Designing an antibody Fv against a Mesorhizobium DUF3606 protein

The binder covered a mostly helical surface of a DUF3606 domain-containing protein from Mesorhizobium, where hydrophobic side chains lay among acidic and basic ones.

Target sequence: MRPAVGSHGRDIRKMTDEQEKPPAATDDVVRRLVNKTGITEAQARELVAFLGRNNWTSLLREARILNPKP

Starting antibody: VH: QVQLVQSGAEVKKPGASVKVSCKASGYTSTNNVMHWVRQAPGQGLEWMGRIPDYFSTTKYAPRLQDRVTMTRDTSTSTVYMELSSLRSEDTAVYYCAREVRYDDDEMDVWGQGTTVTVSS VL: DVVMTQSPLSLPVTLGQPASISCKSSQSLGEDDAPAWLNWFQQRPGQSPRRLIYKASNRASGVPDRFSGSGSGTDFTLKISRVEAEDVGVYYCMQSMHLPFTFGQGTRLEIK

The predicted pose of the binder on its target:
Amino acid sequence: MRPAVGSHGRDIRKMTDEQEKPPAATDDVVRRLVNKTGITEAQARELVAFLGRNNWTSLLREARILNPKP
Amino acid sequence: QVQLVQSGAEVKKPGASVKVSCKASGYTSTNNVMHWVRQAPGQGLEWMGRIPDYFSTTKYAPRLQDRVTMTRDTSTSTVYMELSSLRSEDTAVYYCAREVRYDDDEMDVWGQGTTVTVSS
Amino acid sequence: DVVMTQSPLSLPVTLGQPASISCKSSQSLGEDDAPAWLNWFQQRPGQSPRRLIYKASNRASGVPDRFSGSGSGTDFTLKISRVEAEDVGVYYCMQSMHLPFTFGQGTRLEIK
Repeated sequence: MRPAVGSHGRDIRKMTDEQEKPPAATDDVVRRLVNKTGITEAQARELVAFLGRNNWTSLLREARILNPKP
Repeated sequence: QVQLVQSGAEVKKPGASVKVSCKASGYTSTNNVMHWVRQAPGQGLEWMGRIPDYFSTTKYAPRLQDRVTMTRDTSTSTVYMELSSLRSEDTAVYYCAREVRYDDDEMDVWGQGTTVTVSS
Repeated sequence: DVVMTQSPLSLPVTLGQPASISCKSSQSLGEDDAPAWLNWFQQRPGQSPRRLIYKASNRASGVPDRFSGSGSGTDFTLKISRVEAEDVGVYYCMQSMHLPFTFGQGTRLEIK
């Protein structure tokens, strides 16, 4: 009968707060993708939703397919 | 375990159109891209285009973009490739091939091929 | 279009001996530190193609470890450490970085 987790509970709460701010990690990846490849923000958000924000290699490739380098 | 089953062989005259189907079965998740690749007799492979099942953007090889259309019927898990204004040079085996957005083995699934013969 | 050039185009090999196939692209197939988008396919006589290697050096599931891929930038190699009879067929490299995606001409592997 162990009380929950003071620091763990606070860590979860802090992570929730960070995720509540317009997911900063997602926004960062979207911005990076737009800046790197020139696709629209809407396209970048769709790719991130589809592939996940942590899959940079696949995100970059799909963005280049949408907007090839000159 | 995913399988791709294509429609049967077609014989067409020049100027006609052909529509080849590719039905996926055994797959429980989505987020795939279907590619079409063709192979003329005794020749190599030619990429024709790709149609994602979630994206709205289909991409075609520029050589074919005026004549090829790819569509999807999500209710039957079927993708179609239609090639119009057929010429004898379009005689080939047409393959569908599935790409999953991850680097998993599911990107390695090819249909059995559909022979299209265009005879003048 | 990115041109993919394979060599040799015909490759007779003695059973049990190694084989090596070169593929060169007219443009780089990688960006930053990301793996190159270079694939190898095998097409046995009368069959659909089968992917052997993706991202230059990763074996697809079910592919024997005698197959290996290497290379970066514009120069890539497929190696078979010991050729078996079932390896007869045509081998294609394909780039999947630049539209339109393009294949090499193919290398026909035969047992001599």

All structures and binding effects here were computed, and would need confirming by experiment. H: and L: mark the antibody's heavy and light chains, each numbered sequentially; unprefixed residues belong to the target.

Initially, heavy-chain loops surrounded Phe50, both chains touched Ile65, and salt bridges reached Lys36, Arg61, Glu62 and Arg64. Each round was compared with the parent sequence, the best design up to that point.

1. H:Arg101→Asn + H:Met107→Glu, in CDR-H3, increased predicted affinity and gave the new parent sequence. The arginine had rested against Leu51, whereas the asparagine only grazed Ser58; neither residue at H:107 made steady contact. The binder shifted, and L:Lys55 gained a hydrogen bond to Thr57. A more negative loop may have suited the area around Arg61, but neither change was tested alone.

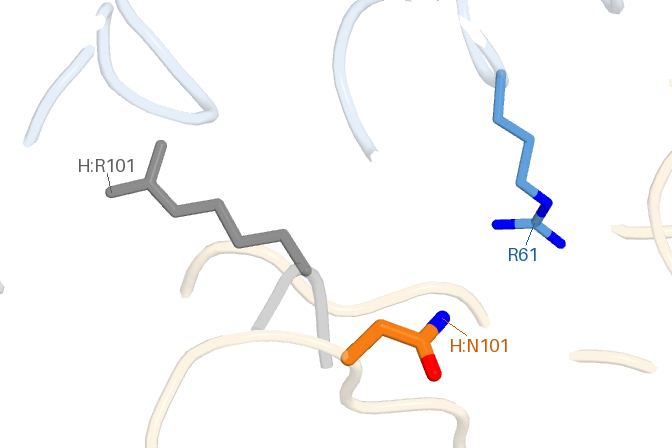
H:Arg101→Asn near Arg61, with the old binder overlaid on the new pose (old side chain gray, new orange, target blue). Throughout, dashed lines are the polar contacts of just the one model drawn; some don't hold up in repeat predictions, and the text doesn't count them.

2. H:Tyr54→Leu + H:Ser56→Gly, in CDR-H2, was inferior by the score. Leucine kept tyrosine's Phe50 contact but not its hydrogen bond to Glu62, and glycine kept only one of serine's glancing contacts, with Leu66. Phe50 gained H:Phe55 as a partner and lost H:Asn31. Glycine may have loosened the loop.

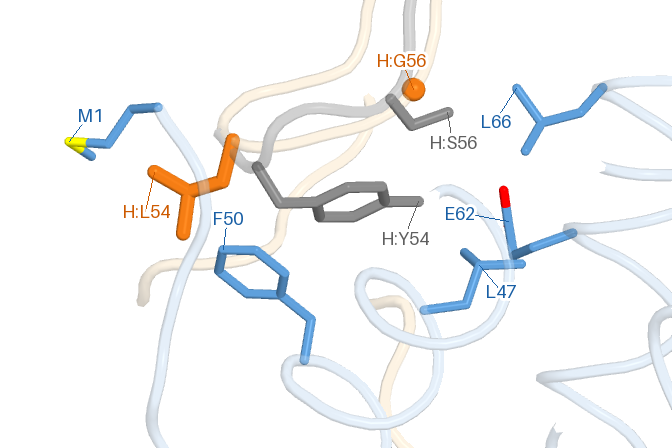
H:Tyr54→Leu + H:Ser56→Gly with Leu47, Phe50, Glu62 and Leu66.

3. H:Tyr102→Phe left predicted affinity about level and was not kept. Neither ring at this CDR-H3 position touched the target steadily, so the hydroxyl probably contributed little in this parent.

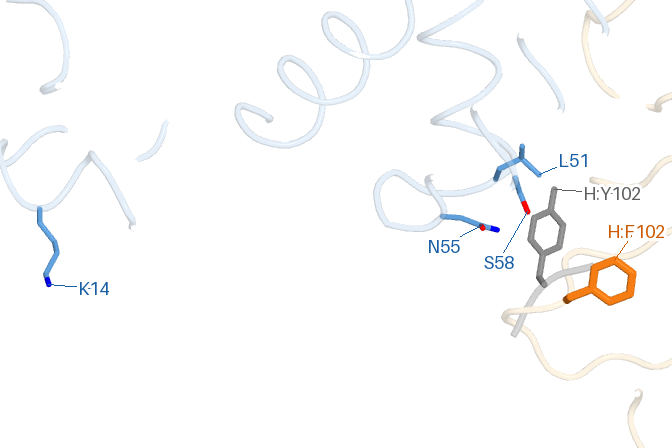
H:Tyr102→Phe with Leu51, Asn55 and Ser58.

4. With H:Pro52→Ile + H:Tyr54→Lys, predicted affinity decreased sharply. Proline had made no steady contact; isoleucine met Phe50, Leu51 and Glu62 in a different binding orientation, while lysine lost tyrosine's hold on Phe50 and Glu62. Proline restricts the backbone, so replacing it may have reshaped CDR-H2.

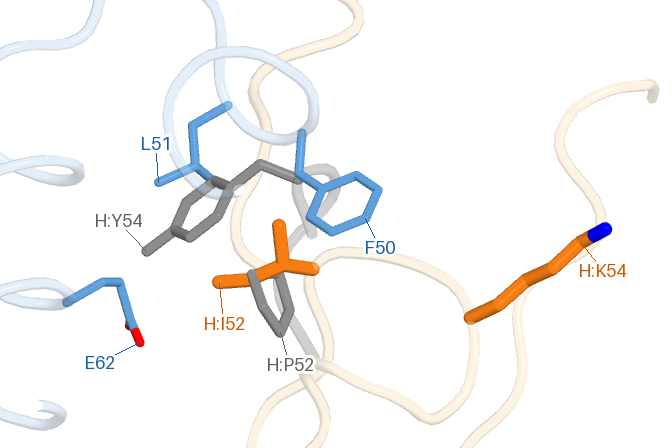
H:Pro52→Ile + H:Tyr54→Lys with Phe50, Leu51 and Glu62, the old binder overlaid on the new pose.

5. L:Ser96→Asp, in CDR-L3, proved inferior by the score. Aspartate retained the backbone hydrogen bond to Arg61 and added packing and a salt bridge there, but L:Lys55 lost its bond to Thr57. Stripping water from a charged group can cost more than an ion pair repays, which may have happened here.

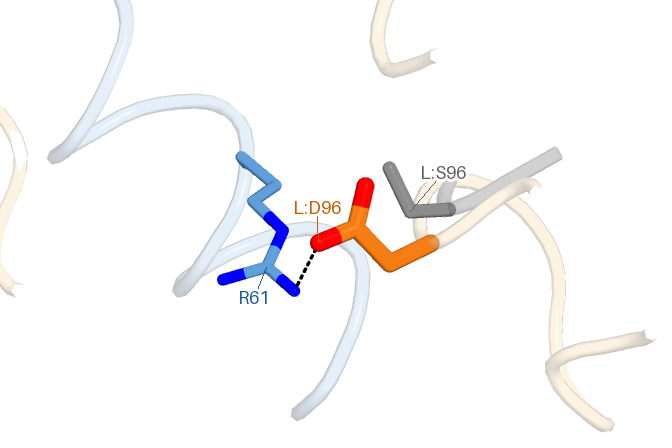
L:Ser96→Asp beside Arg61.

6. Predicted affinity after H:Asn31→Met + L:Phe101→Trp decreased. In CDR-H1, methionine reached Leu51 as well as asparagine's partner, Phe50. In CDR-L3, tryptophan lay against Arg61 instead of Ile65. Extra hydrophobic contact, including H:Phe55 with Leu66, apparently did not offset the rearrangement.

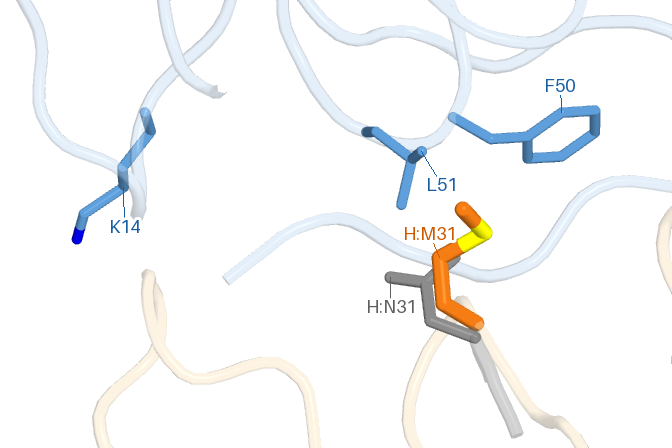
H:Asn31→Met with Phe50 and Leu51.

7. H:Phe55→Leu + L:Trp37→Gln was far inferior by the score. Leucine touched Glu46 and Leu47 but lost phenylalanine's backbone hydrogen bond to Glu46. In CDR-L1, glutamine kept tryptophan's contact with Arg61 but not Ser58. L:Asp33 gained a salt bridge to Arg32, and L:Lys55 traded its Thr57 hydrogen bond for packing. Either aromatic ring may have supplied a broad surface that its replacement could not.

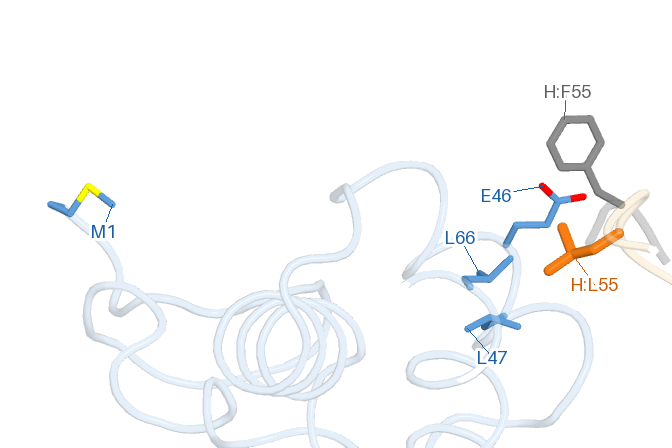
H:Phe55→Leu with Glu46, Leu47 and Leu66.

8. H:Arg50→Asn + H:Tyr102→His greatly decreased predicted affinity. The CDR-H2 arginine had paired with Glu62 and leaned on Ile65, despite the nearby positive Arg61; the tyrosine had no steady partner. Losing arginine was the likelier cause, but the variant could not be placed reliably on the target.

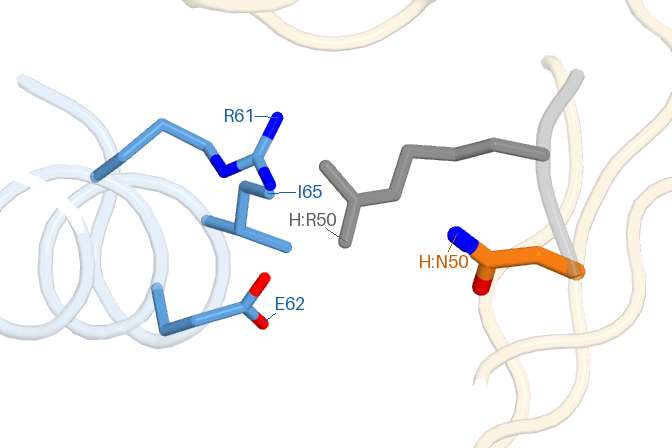
H:Arg50→Asn with Arg61, Glu62 and Ile65.

9. H:Tyr54→Lys alone was about equal by the score and was not adopted. Lysine gave up Phe50 and Glu62 and merely brushed Glu46, while H:Phe55 picked up Phe50, perhaps compensating. This pointed to H:Pro52→Ile, alone or in combination, as the problem in round 4.

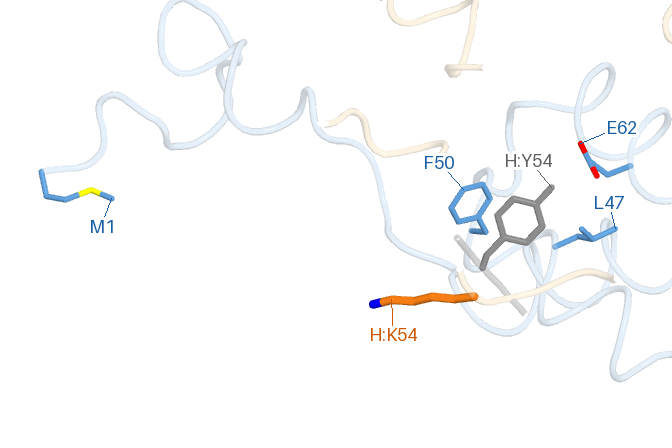
H:Tyr54→Lys with Leu47, Phe50 and Glu62.

10. H:Tyr54→Lys + H:Tyr102→Arg left predicted affinity essentially unchanged, so the parent sequence stayed. Lysine kept Phe50 without the Glu62 bond, and H:Phe55 moved from Glu46 to Phe50 and Glu62. Arginine, like the tyrosine it replaced, found no steady partner.

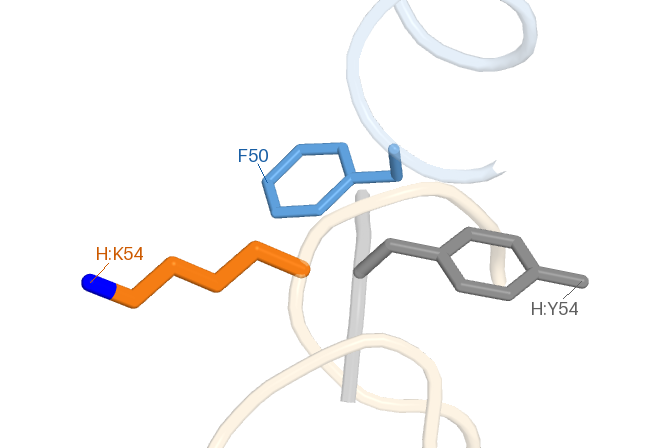
H:Tyr54→Lys near Phe50, the old binder overlaid on the new pose.

11. H:Pro52→Ala + L:Ser96→Arg came out inferior by the score. Position H:52 still lacked steady contact. Arginine kept the backbone bond to Arg61 but pressed a like charge against it, and L:Glu31 lost its Lys36 salt bridge. Since aspartate had also been unfavorable at L:96, size may have mattered beyond charge, though the lost proline could have contributed.

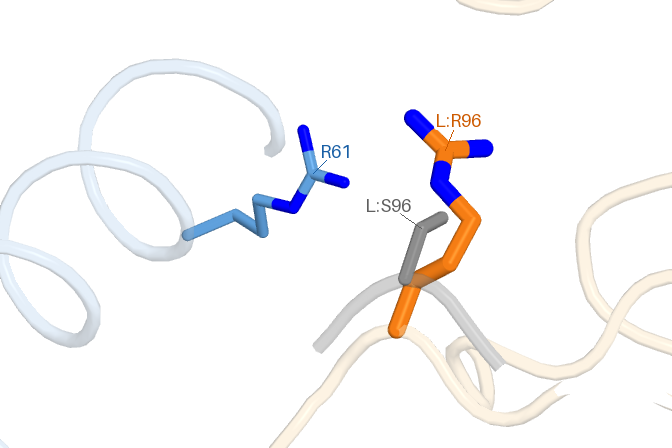
L:Ser96→Arg beside Arg61.

12. H:Asp108→Tyr, in CDR-H3, was superior by the score and was carried forward. Neither residue contacted the target steadily. However, H:Tyr102 now settled against Phe50 and Gly52, and H:Asp103 formed a backbone-to-backbone hydrogen bond with Leu51. The benefit was probably indirect, through repositioning of the loop.

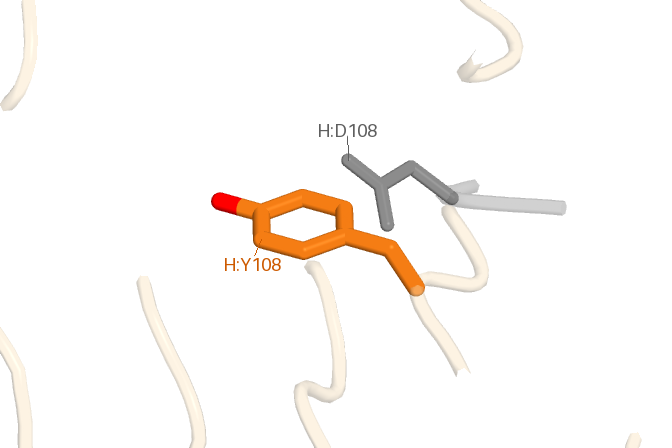
H:Asp108→Tyr, with no target residue near enough to draw.

13. L:Phe101→Trp on its own decreased predicted affinity. Tryptophan preserved the Ile65 contact this time and added Arg61, so no lost contact explained the result. Here and in round 6, the larger ring may have crowded Arg61.

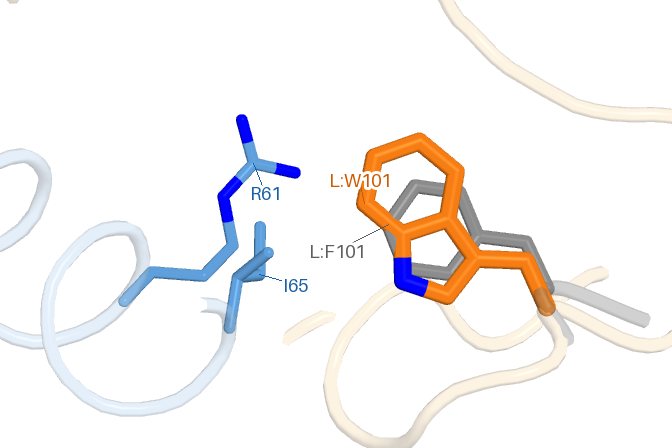
L:Phe101→Trp with Arg61 and Ile65.

14. H:Tyr54→Lys, on the updated parent sequence, was comparable by the score and was set aside. Lysine retained Phe50 but lost Leu47 and the Glu62 bond, and L:Phe101 left Ile65. Gains may have balanced these losses: H:Phe55 reached Phe50 and Glu62, and L:Lys55 hydrogen-bonded to Asn55.

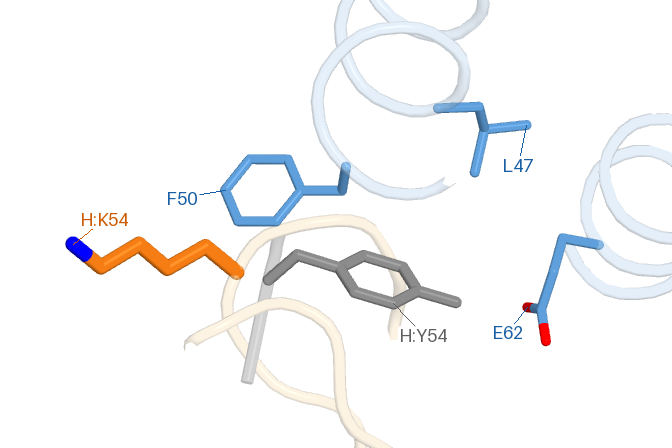
H:Tyr54→Lys with Leu47, Phe50 and Glu62.

15. H:Thr30→Val made little difference to predicted affinity and was not retained. This CDR-H1 threonine had only skimmed Phe50, and valine made no steady contact, consistent with a peripheral position.

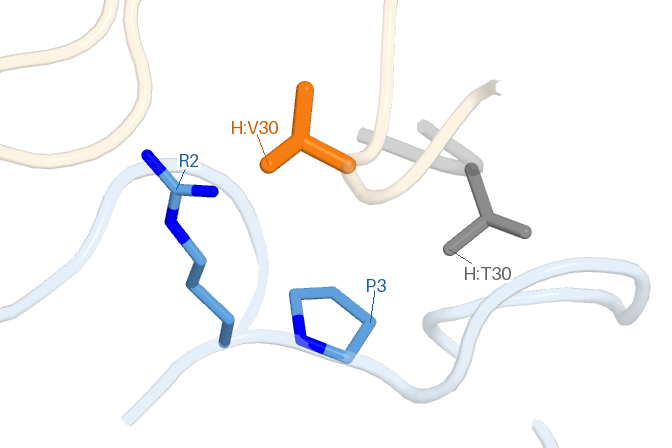
H:Thr30→Val with Arg2 and Pro3, the old binder overlaid on the new pose.

16. H:Lys59→Val, in CDR-H2, was inferior by the score. Lysine had lain against Ile65, which valine scarcely reached. L:Ser96 gained a hydrogen bond to Arg61, but L:Glu31 lost its Lys36 salt bridge. Lysine's long carbon chain probably offered reach that a short hydrophobic residue lacked.

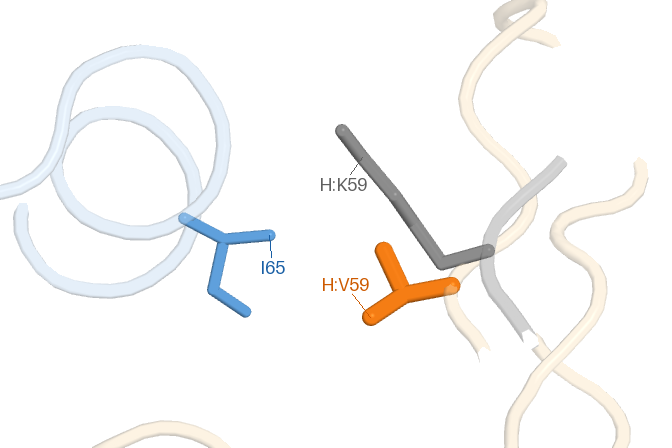
H:Lys59→Val beside Ile65.

17. With H:Val33→Ile + H:Tyr54→Arg, predicted affinity increased, and both changes were kept. In CDR-H1, isoleucine lightly touched Arg61 and Glu62, where valine had made no steady contact. Arginine kept Phe50 and exchanged the Leu47 and Glu62 contacts for a salt bridge with Glu46. H:Phe55 gained Phe50 and Glu62, and H:Asp103 bonded to the Arg53 backbone, while L:Lys55 lost its Thr57 bond and L:Phe101 left Ile65. The Glu46 bridge, which lysine never formed, plausibly helped, but arginine was not tested separately.

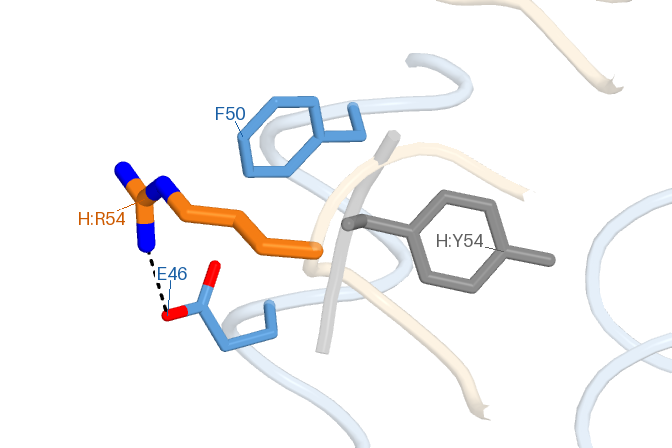
H:Tyr54→Arg with Glu46 and Phe50, the old binder overlaid on the new pose.

The best design carried H:Val33→Ile + H:Tyr54→Arg + H:Arg101→Asn + H:Met107→Glu + H:Asp108→Tyr. It was far superior to the start by the score, and its interface was predicted with moderate confidence.

Final antibody: VH: QVQLVQSGAEVKKPGASVKVSCKASGYTSTNNIMHWVRQAPGQGLEWMGRIPDRFSTTKYAPRLQDRVTMTRDTSTSTVYMELSSLRSEDTAVYYCAREVNYDDDEEYVWGQGTTVTVSS VL: DVVMTQSPLSLPVTLGQPASISCKSSQSLGEDDAPAWLNWFQQRPGQSPRRLIYKASNRASGVPDRFSGSGSGTDFTLKISRVEAEDVGVYYCMQSMHLPFTFGQGTRLEIK

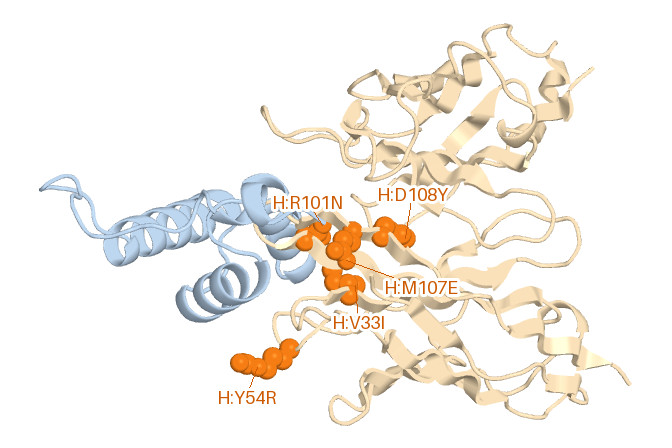
The final complex, with the target pale blue, the binder pale orange and changed side chains as orange spheres.

Against this target, the predictions favored enclosing Phe50 with H:Asn31, H:Arg54 and the aromatic H:Phe55 and H:Tyr102, while H:Asp103 hydrogen-bonded along the stretch from Leu51 to Asn55. Long or hydrophobic side chains at H:50, H:59 and L:99 covered Ile65, and the ring of L:Trp37 spanned Thr57, Ser58 and Arg61. Charges were matched locally: arginines at H:50 and H:54 met Glu62 and Glu46, H:Glu99 met Arg61, and acidic L:31 and L:32 faced the basic patch around Lys36. Tyrosine was preferred to aspartate at H:108 even without direct contact.

The predictions disfavored enlarging L:Ser96 or L:Phe101 beside Arg61, even when contacts were added, and shortening H:Lys59. On the weaker evidence of paired changes, they also favored leaving H:Arg50, H:Pro52, H:Phe55 and L:Trp37 in place.